User: The target is a putative ATP-dependent zinc protease domain-containing protein from Flavobacteriia: MEVKQKKIIGRKDIISFPSFELEHVPVKIDSGAYSSSMHCQSIEIIEFGNKAQLRVVFLDKEIKGYTGKEVVFDEFKTKTVKSSNGIAQERFFVKGTASLFGESFETVFSLTERTGLRNPILLGRRLLNKRFLIDTAKTNCSYKYENK

The starting design is a 94-residue minibinder: QEEEDEEEYRRLMREFERLQRERREAFRRKREANGEDDYDDDYYDDDEDGYGNREYQAALARLYFGPEARRRQVRLLRFLIRTLRRMIRRIRRQ

Backbone model:
């Protein structure tokens, strides 16, 4: 029998997103969500012929790791998402790279513009599935690993 | 005139939504046929073609977020439907 060991990730961490130019920002592990999500101060659509770009400012001034920089996305998806109250809303999704345990993982992030968000970055099952075991008693496992 | 555009918009929007469901179902069947056992079925819309089709995504964004008149929304929907049908055919051939 072959047993593959998965690294243990806790309930929250401090990680980097090189593709978003974010370093050492707080995240929460959210096994209840499939897609990861990220709060954005602003999301602008810039039309370019018959194509479009998204210009995104990630996070907000009060959040650790905020840069104020515009990050441009030539490729994105628009998807309809239903909330728990049944209301359908359209959201943008972009690919991004998360740095965890010294390794890079590409995944997809939904972009949200919500005020008062306590956990601005949630890591979902698309990133976590088949890769990690979650131990809710632990925190900062990736951060500790990278800063040994 | 406005009534005709509104009726056509509603007709195309229903067809577009039906095709979106058909695409999701076709993709799900393809994964099952390949023996992929996945407990996470909350969201199966993760094929990569959508990200690379920049014209499709721009049109979709304009349909949902742009300040477009119904006549222009009808034109966007016709493009989206045509493209979506091609995507579905590709999934089913594989």
């Amino acid at each position: 029998m072959e047993v593959k060991q998965k690294k243990i990730i806790g309930r929250k961490d401090i990680i980097s997103f090189p593709s978003f130019e974010l370093e050492h920002v707080p995240v929460k592990i959210d096994s209840g969500a499939y897609s990861s999500s990220m709060h954005c101060q602003s999301i602008e659509i810039i039309e370019f012929g018959n194509k479009a770009q998204l210009r995104v400012v990630f996070l907000d001034k009060e959040i650790k790791g905020y840069t104020g920089k515009e990050v441009v996305f030539d490729e994105f998806k628009t998807k309809t998402v239903k909330s728990s109250n049944g209301i359908a809303q359209e959201r943008f999704f972009v690919k991004g790279t998360a740095s965890l345990f010294g390794e890079s993982f590409e995944t997809v992030f939904s972009l949200t513009e919500r005020t008062g968000l306590r956990n601005p970055i949630l890591l979902g099952r698309r990133l976590l599935n088949k890769r990690f075991l979650i131990d809710t008693a632990k925190t900062n496992c990736s951060y500790k690993y990278e800063n040994k | 005139q406005e009534e005709e555009d509104e009726e056509e918009y509603r007709r195309l929007m229903r067809e577009f939504e039906r095709l979106q469901r058909e695409r999701r179902e076709a993709f799900r069947r393809k994964r099952e046929a390949n023996g992929e056992d996945d407990y996470d079925d909350d969201y199966y819309d993760d094929d990569e073609d959508g990200y690379g089709n920049r014209e499709y995504q721009a049109a979709l964004a304009r349909l949902y977020f742009g300040p477009e008149a119904r006549r222009r929304q009808v034109r966007l929907l016709r493009f989206l439907i045509r493209t979506l049908r091609r995507m579905i055919r590709r999934i089913r051939r594989q």

How does it sit on the target?

Model: Every structure and outcome here is a computed prediction, not a laboratory measurement. The binder's third helix lies across the target's strands, with F65 against target I45, E90 and F92, and Q57 hydrogen-bonded to the backbone of target T78. Binder Y51 rests among target F76, K77, V94, K95 and V108, while an acidic binder loop pairs with target K77 and R125.

User: Classify the effect of the binder substitutions E48P, R54K and F65Y on binding as increased, decreased or unchanged.

Model: Sharply decreased, in the prediction. Binder E48 and R54 start with salt bridges to target R126 and D74, and F65 with a largely nonpolar seat. The variant has no reliable placement, so the blame cannot be divided. The starting design remains the incumbent, the best so far.

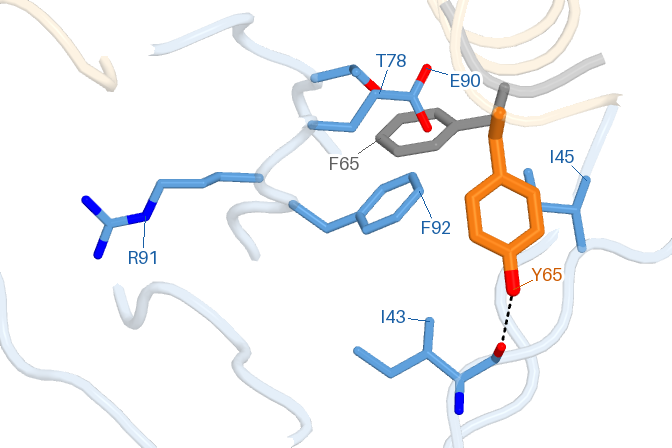
F65Y is shown near target I45, E90 and F92, with the old side chain gray, the new one orange and target residues blue. Throughout, dashed lines are the polar contacts of just the one model drawn; the text counts only contacts that most of the models share.

User: Is the binder improved by D40Y, Y51W and Y64R?

Model: It appears not; predicted binding is far worse. The variant removes the charge pairing binder D40 with target R125, enlarges the ring beside target V94, and replaces the ring against target T78 and E90. No dependable pose emerges to show which matters.

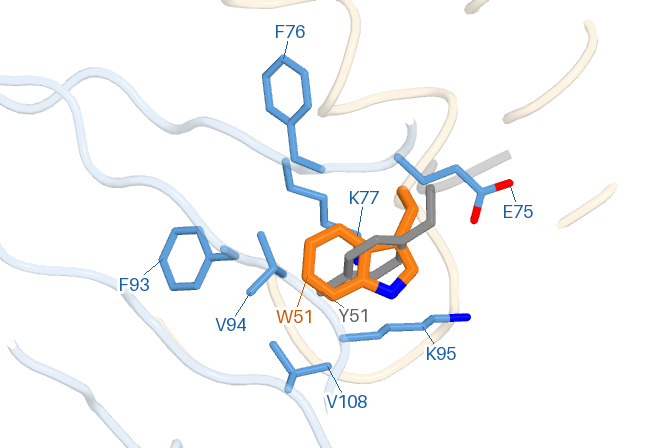
Y51W is shown among target F76, K77, V94 and V108.

User: Would D46S, D47N, R62F and F65M strengthen the binder's grip?

Model: No, the modelled grip weakens greatly. In the incumbent, D46 grazes target K77, while D47 and R62 form salt bridges with target K77 and E47. Losing those charges or the F65 ring could explain why the variant finds no settled position.

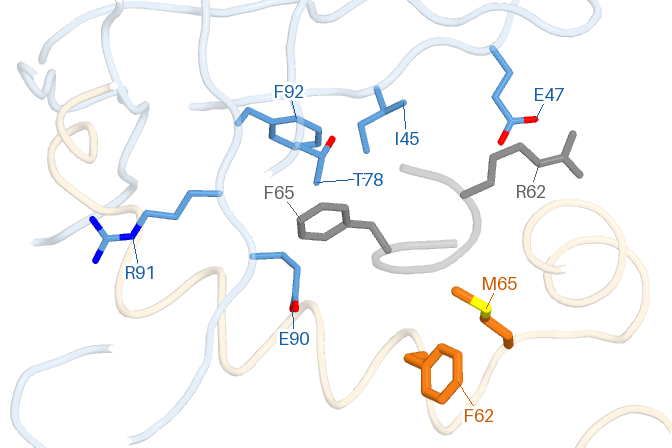
F65M and R62F are overlaid on the incumbent's pose near target I45, E47 and F92.

User: Is the variant with D40E, E55W, A61E and Y64F a weaker or stronger partner?

Model: Much weaker, by prediction, with no trustworthy pose. Small binder A61 sits against target F92, where a glutamate might be crowded and poorly solvated. That is only an inference, since the bulky tryptophan near target N50 and K51, or either other substitution, could contribute.

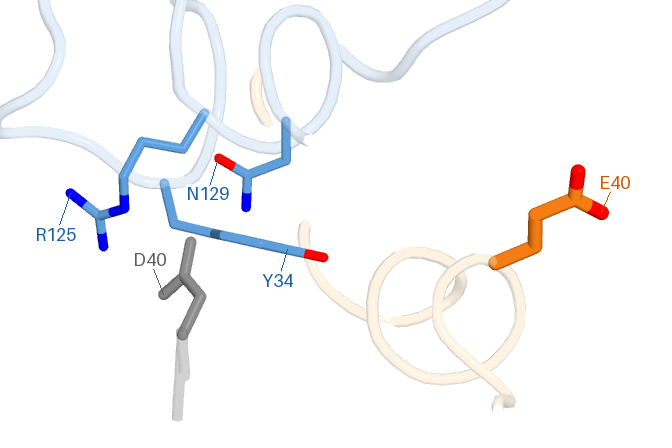
D40E is overlaid on the incumbent's pose near target Y34, R125 and N129.

User: Do D47E, R54Y and R62H leave binding increased, decreased or unchanged?

Model: Predicted binding is greatly decreased. The original binder residues form salt bridges with target K77, D74 and E47, respectively. Altering their reach or charge may disrupt that pairing, but the variant's placement is too uncertain to tell.

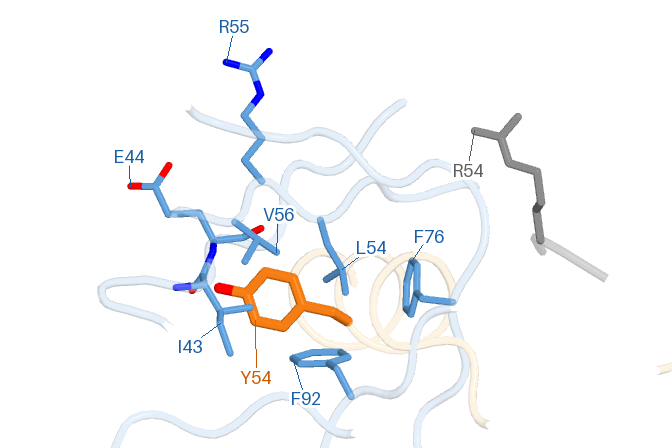
R54Y is overlaid on the incumbent's pose, with target L54, V56, F76 and F92 drawn.

User: Is the binder improved by F65R alone?

Model: It appears not; computed binding worsens drastically. A flat, nonpolar ring against target I45 and F92 becomes a flexible, charged chain, and no convincing pose remains. Nearby target E90 might offer a salt bridge, but that apparently cannot compensate.

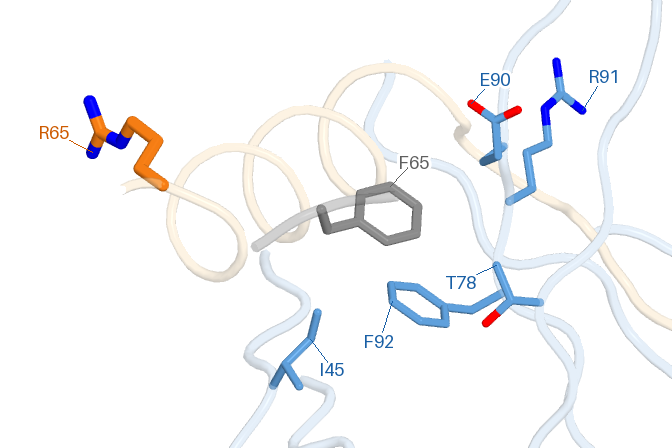
F65R is overlaid on the incumbent's pose near target I45, E90 and F92.

User: Would Y51W alone strengthen the grip?

Model: Yes, it strengthens predicted binding, and this variant becomes the incumbent. Tryptophan keeps the tyrosine's contacts and adds target F93, suggesting that the larger ring covers this patch more fully. Meanwhile, binder D46 replaces E48 as the partner of target R126. The earlier failure containing Y51W therefore seems to have depended on D40Y, Y64R or both.

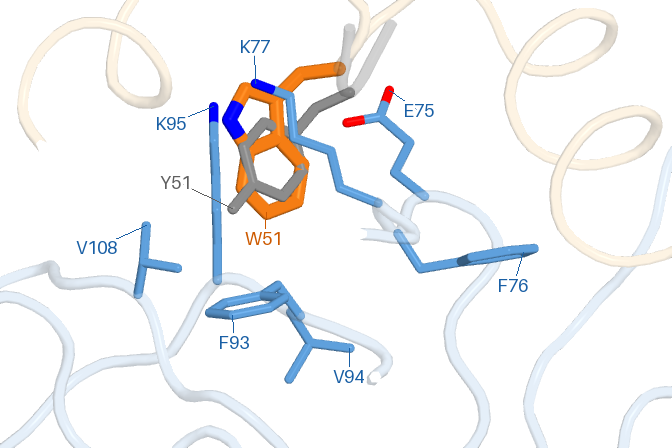
Y51W is shown among target F76, F93, V94 and V108.

User: With W51 in place, is the F65R variant a weaker or stronger partner?

Model: Far weaker, the prediction suggests. The incumbent's F65 touches target I45, T78, E90 and F92, and arginine again leaves the binder without a clear placement. The gain at W51 apparently cannot offset this loss.

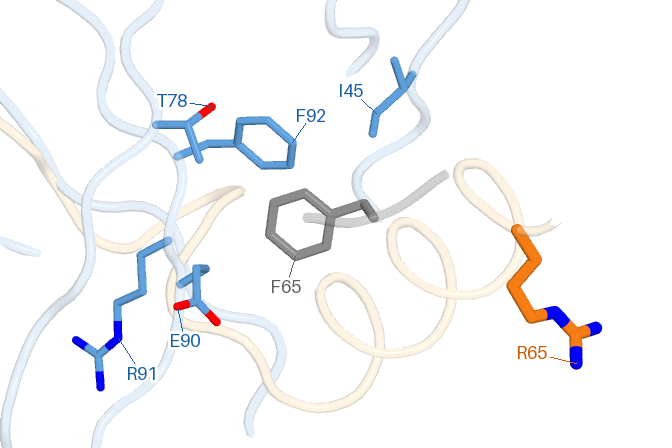
F65R is overlaid on the incumbent's pose beside target I45, T78 and F92.

User: How would you classify the effect of D42N, G52S, L60M and F65L?

Model: As a large decrease in expected binding. Binder D42 ordinarily leans on target Y34 and L60 on target T78, while G52 has no lasting contact. Leucine keeps position 65 nonpolar but lacks the ring, a plausible cause that cannot be isolated in this poorly placed variant.

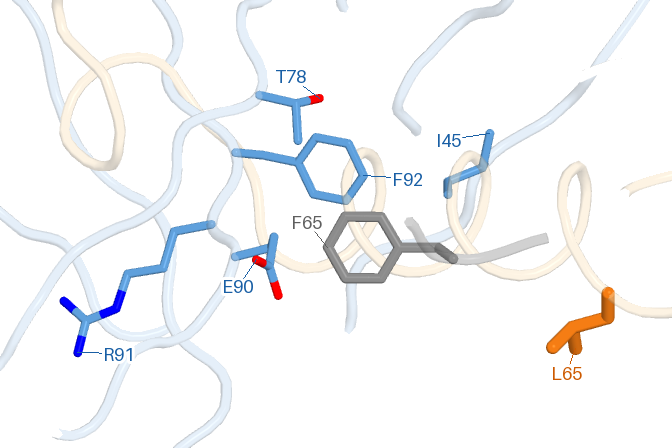
F65L is overlaid on the incumbent's pose near target I45, E90 and F92.

User: Do D40W, R54W, Y64N and F65H improve the binder?

Model: It appears not; modelled binding is much worse. The charges pairing with target R125 and D74 disappear, and both rings beside target E90 give way to smaller, more polar groups. Without a credible pose, any of these could be responsible.

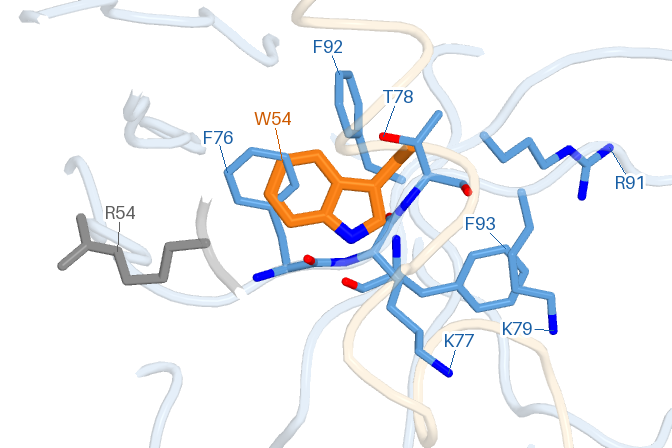
R54W is overlaid on the incumbent's pose, with target F76, K77, T78 and F92 drawn.

User: Would E17R, G52K, E55R and Y64F tighten the grip?

Model: Yes, predicted binding strengthens, and all four pass into the new incumbent. Binder R17 has no stable contact here, K52 brushes target E75, and R55 keeps target N50 while losing K51. Binder F64 retains target E90 but loses T78. Binder R54 gains a hydrogen bond to the backbone of target A52 and leaves target E75. These small shifts do not clearly explain the gain.

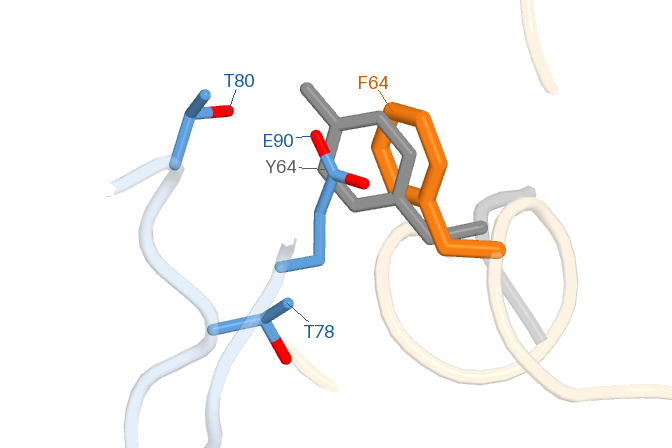
Y64F is shown near target T78, T80 and E90.

User: Is the Q57M variant a weaker or stronger partner?

Model: Much weaker, as modelled. Binder Q57 lies against target F76 and K77 and hydrogen-bonds to the backbone of T78. Methionine is similar in size but lacks the amide, and the variant has no assured pose, suggesting that this polar contact helps position the helix.

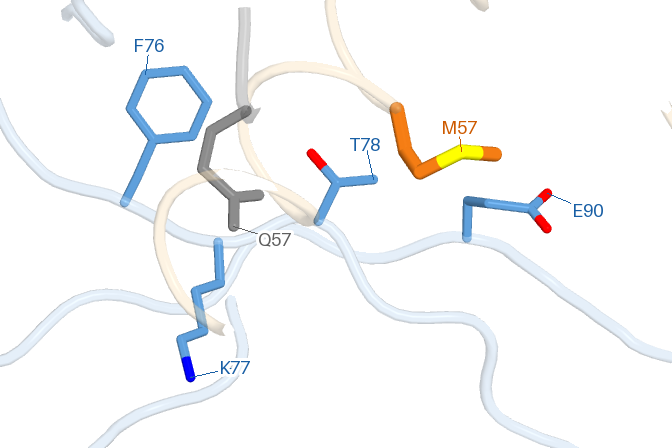
Q57M is overlaid on the incumbent's pose near target F76, K77 and T78.

User: Classify K30L, R62L and E68V: is binding increased, decreased or unchanged?

Model: Increased, by prediction, making this variant the incumbent. Binder L62 still touches target E47, whose salt bridge passes to binder R72. E68V removes a negative charge near that same target glutamate, and L30 makes no regular contact. Reduced repulsion may help, though no substitution is tested alone.

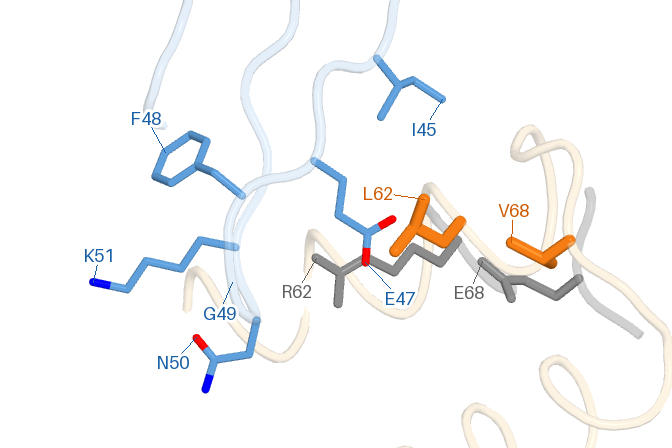
R62L and E68V are shown near target I45, E47 and F48.

User: Is the binder improved by D37E, G66A and A69S?

Model: It appears not; predicted binding is about the same, so the incumbent stays. Binder G66 only skims target I45, and none of the new residues holds a contact, which fits the neutral result.

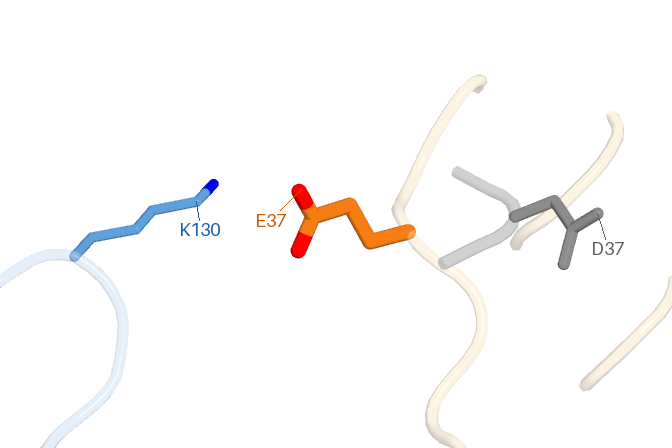
D37E is shown with target K130.

User: Would D40R, L60H, A61T and L62F strengthen the grip?

Model: No, the computed grip is far weaker. Binder H60 keeps target T78, while T61 and F62 add contacts with target I45 and A52, respectively. However, position 40 loses target Y34 and its salt bridge to R125, which arginine would be expected to repel. Binder Q57 also shifts its hydrogen bond from the backbone of target T78 to that of F76. These polar changes may outweigh the extra packing.

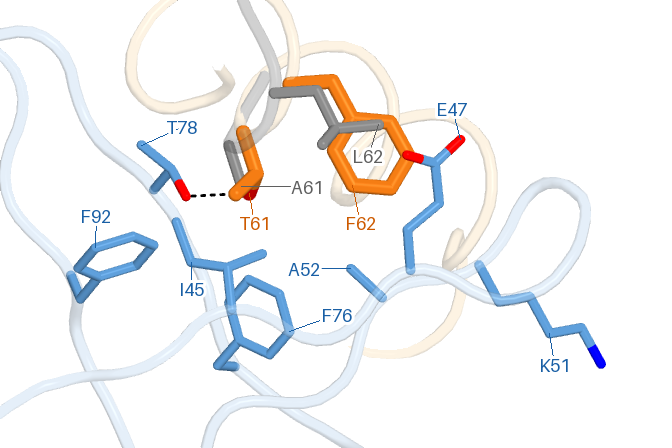
A61T and L62F are shown near target I45, E47, A52 and F92.

User: Is the F65I variant a weaker or stronger partner?

Model: Far weaker, according to the prediction. Isoleucine touches target I45, E90 and F92 just as phenylalanine does, so the contacts do not explain the drop. A flat ring may fit there better than a branched chain.

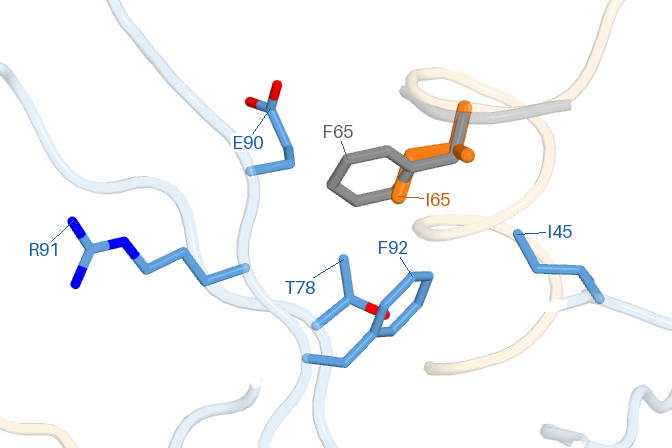
F65I is shown near target I45, E90 and F92.

User: Which design is best overall?

Model: The incumbent carrying E17R, K30L, Y51W, G52K, E55R, R62L, Y64F and E68V: QEEEDEEEYRRLMREFRRLQRERREAFRRLREANGEDDYDDDYYDDDEDGWKNRRYQAALALLFFGPVARRRQVRLLRFLIRTLRRMIRRIRRQ

It is predicted to bind far better than the start, with a confidently modelled interface. In this complex, binder R17 hydrogen-bonds to target T80 and pairs with target E90, and binder E48 pairs with target K95.

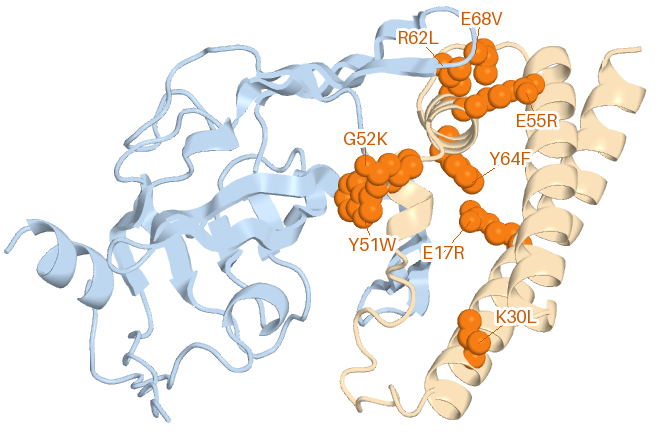
The whole final complex is shown with the target pale blue, the binder pale orange and side chains that differ from the start as orange spheres.

User: What does this target want from a binder?

Model: The predictions favor two aromatic anchors: tryptophan at binder position 51, against target F76, F93, V94 and V108, and phenylalanine at 65, against target I45 and F92. Between them, they favor glutamine at 57, bonding to the backbone of target T78. Single substitutions support each choice.

More tentatively, combined substitutions favor complementary charges: binder aspartates at 40 and 47 facing target R125 and K77, and arginines at 54 and 72 facing target D74 and E47. The best design also keeps a small alanine at 61 and has no acid at 68.

The predictions argue against replacing the ring at binder 65, even with another nonpolar group, removing the amide at 57, or trading salt bridges for bulk when no other residue takes over the pairing.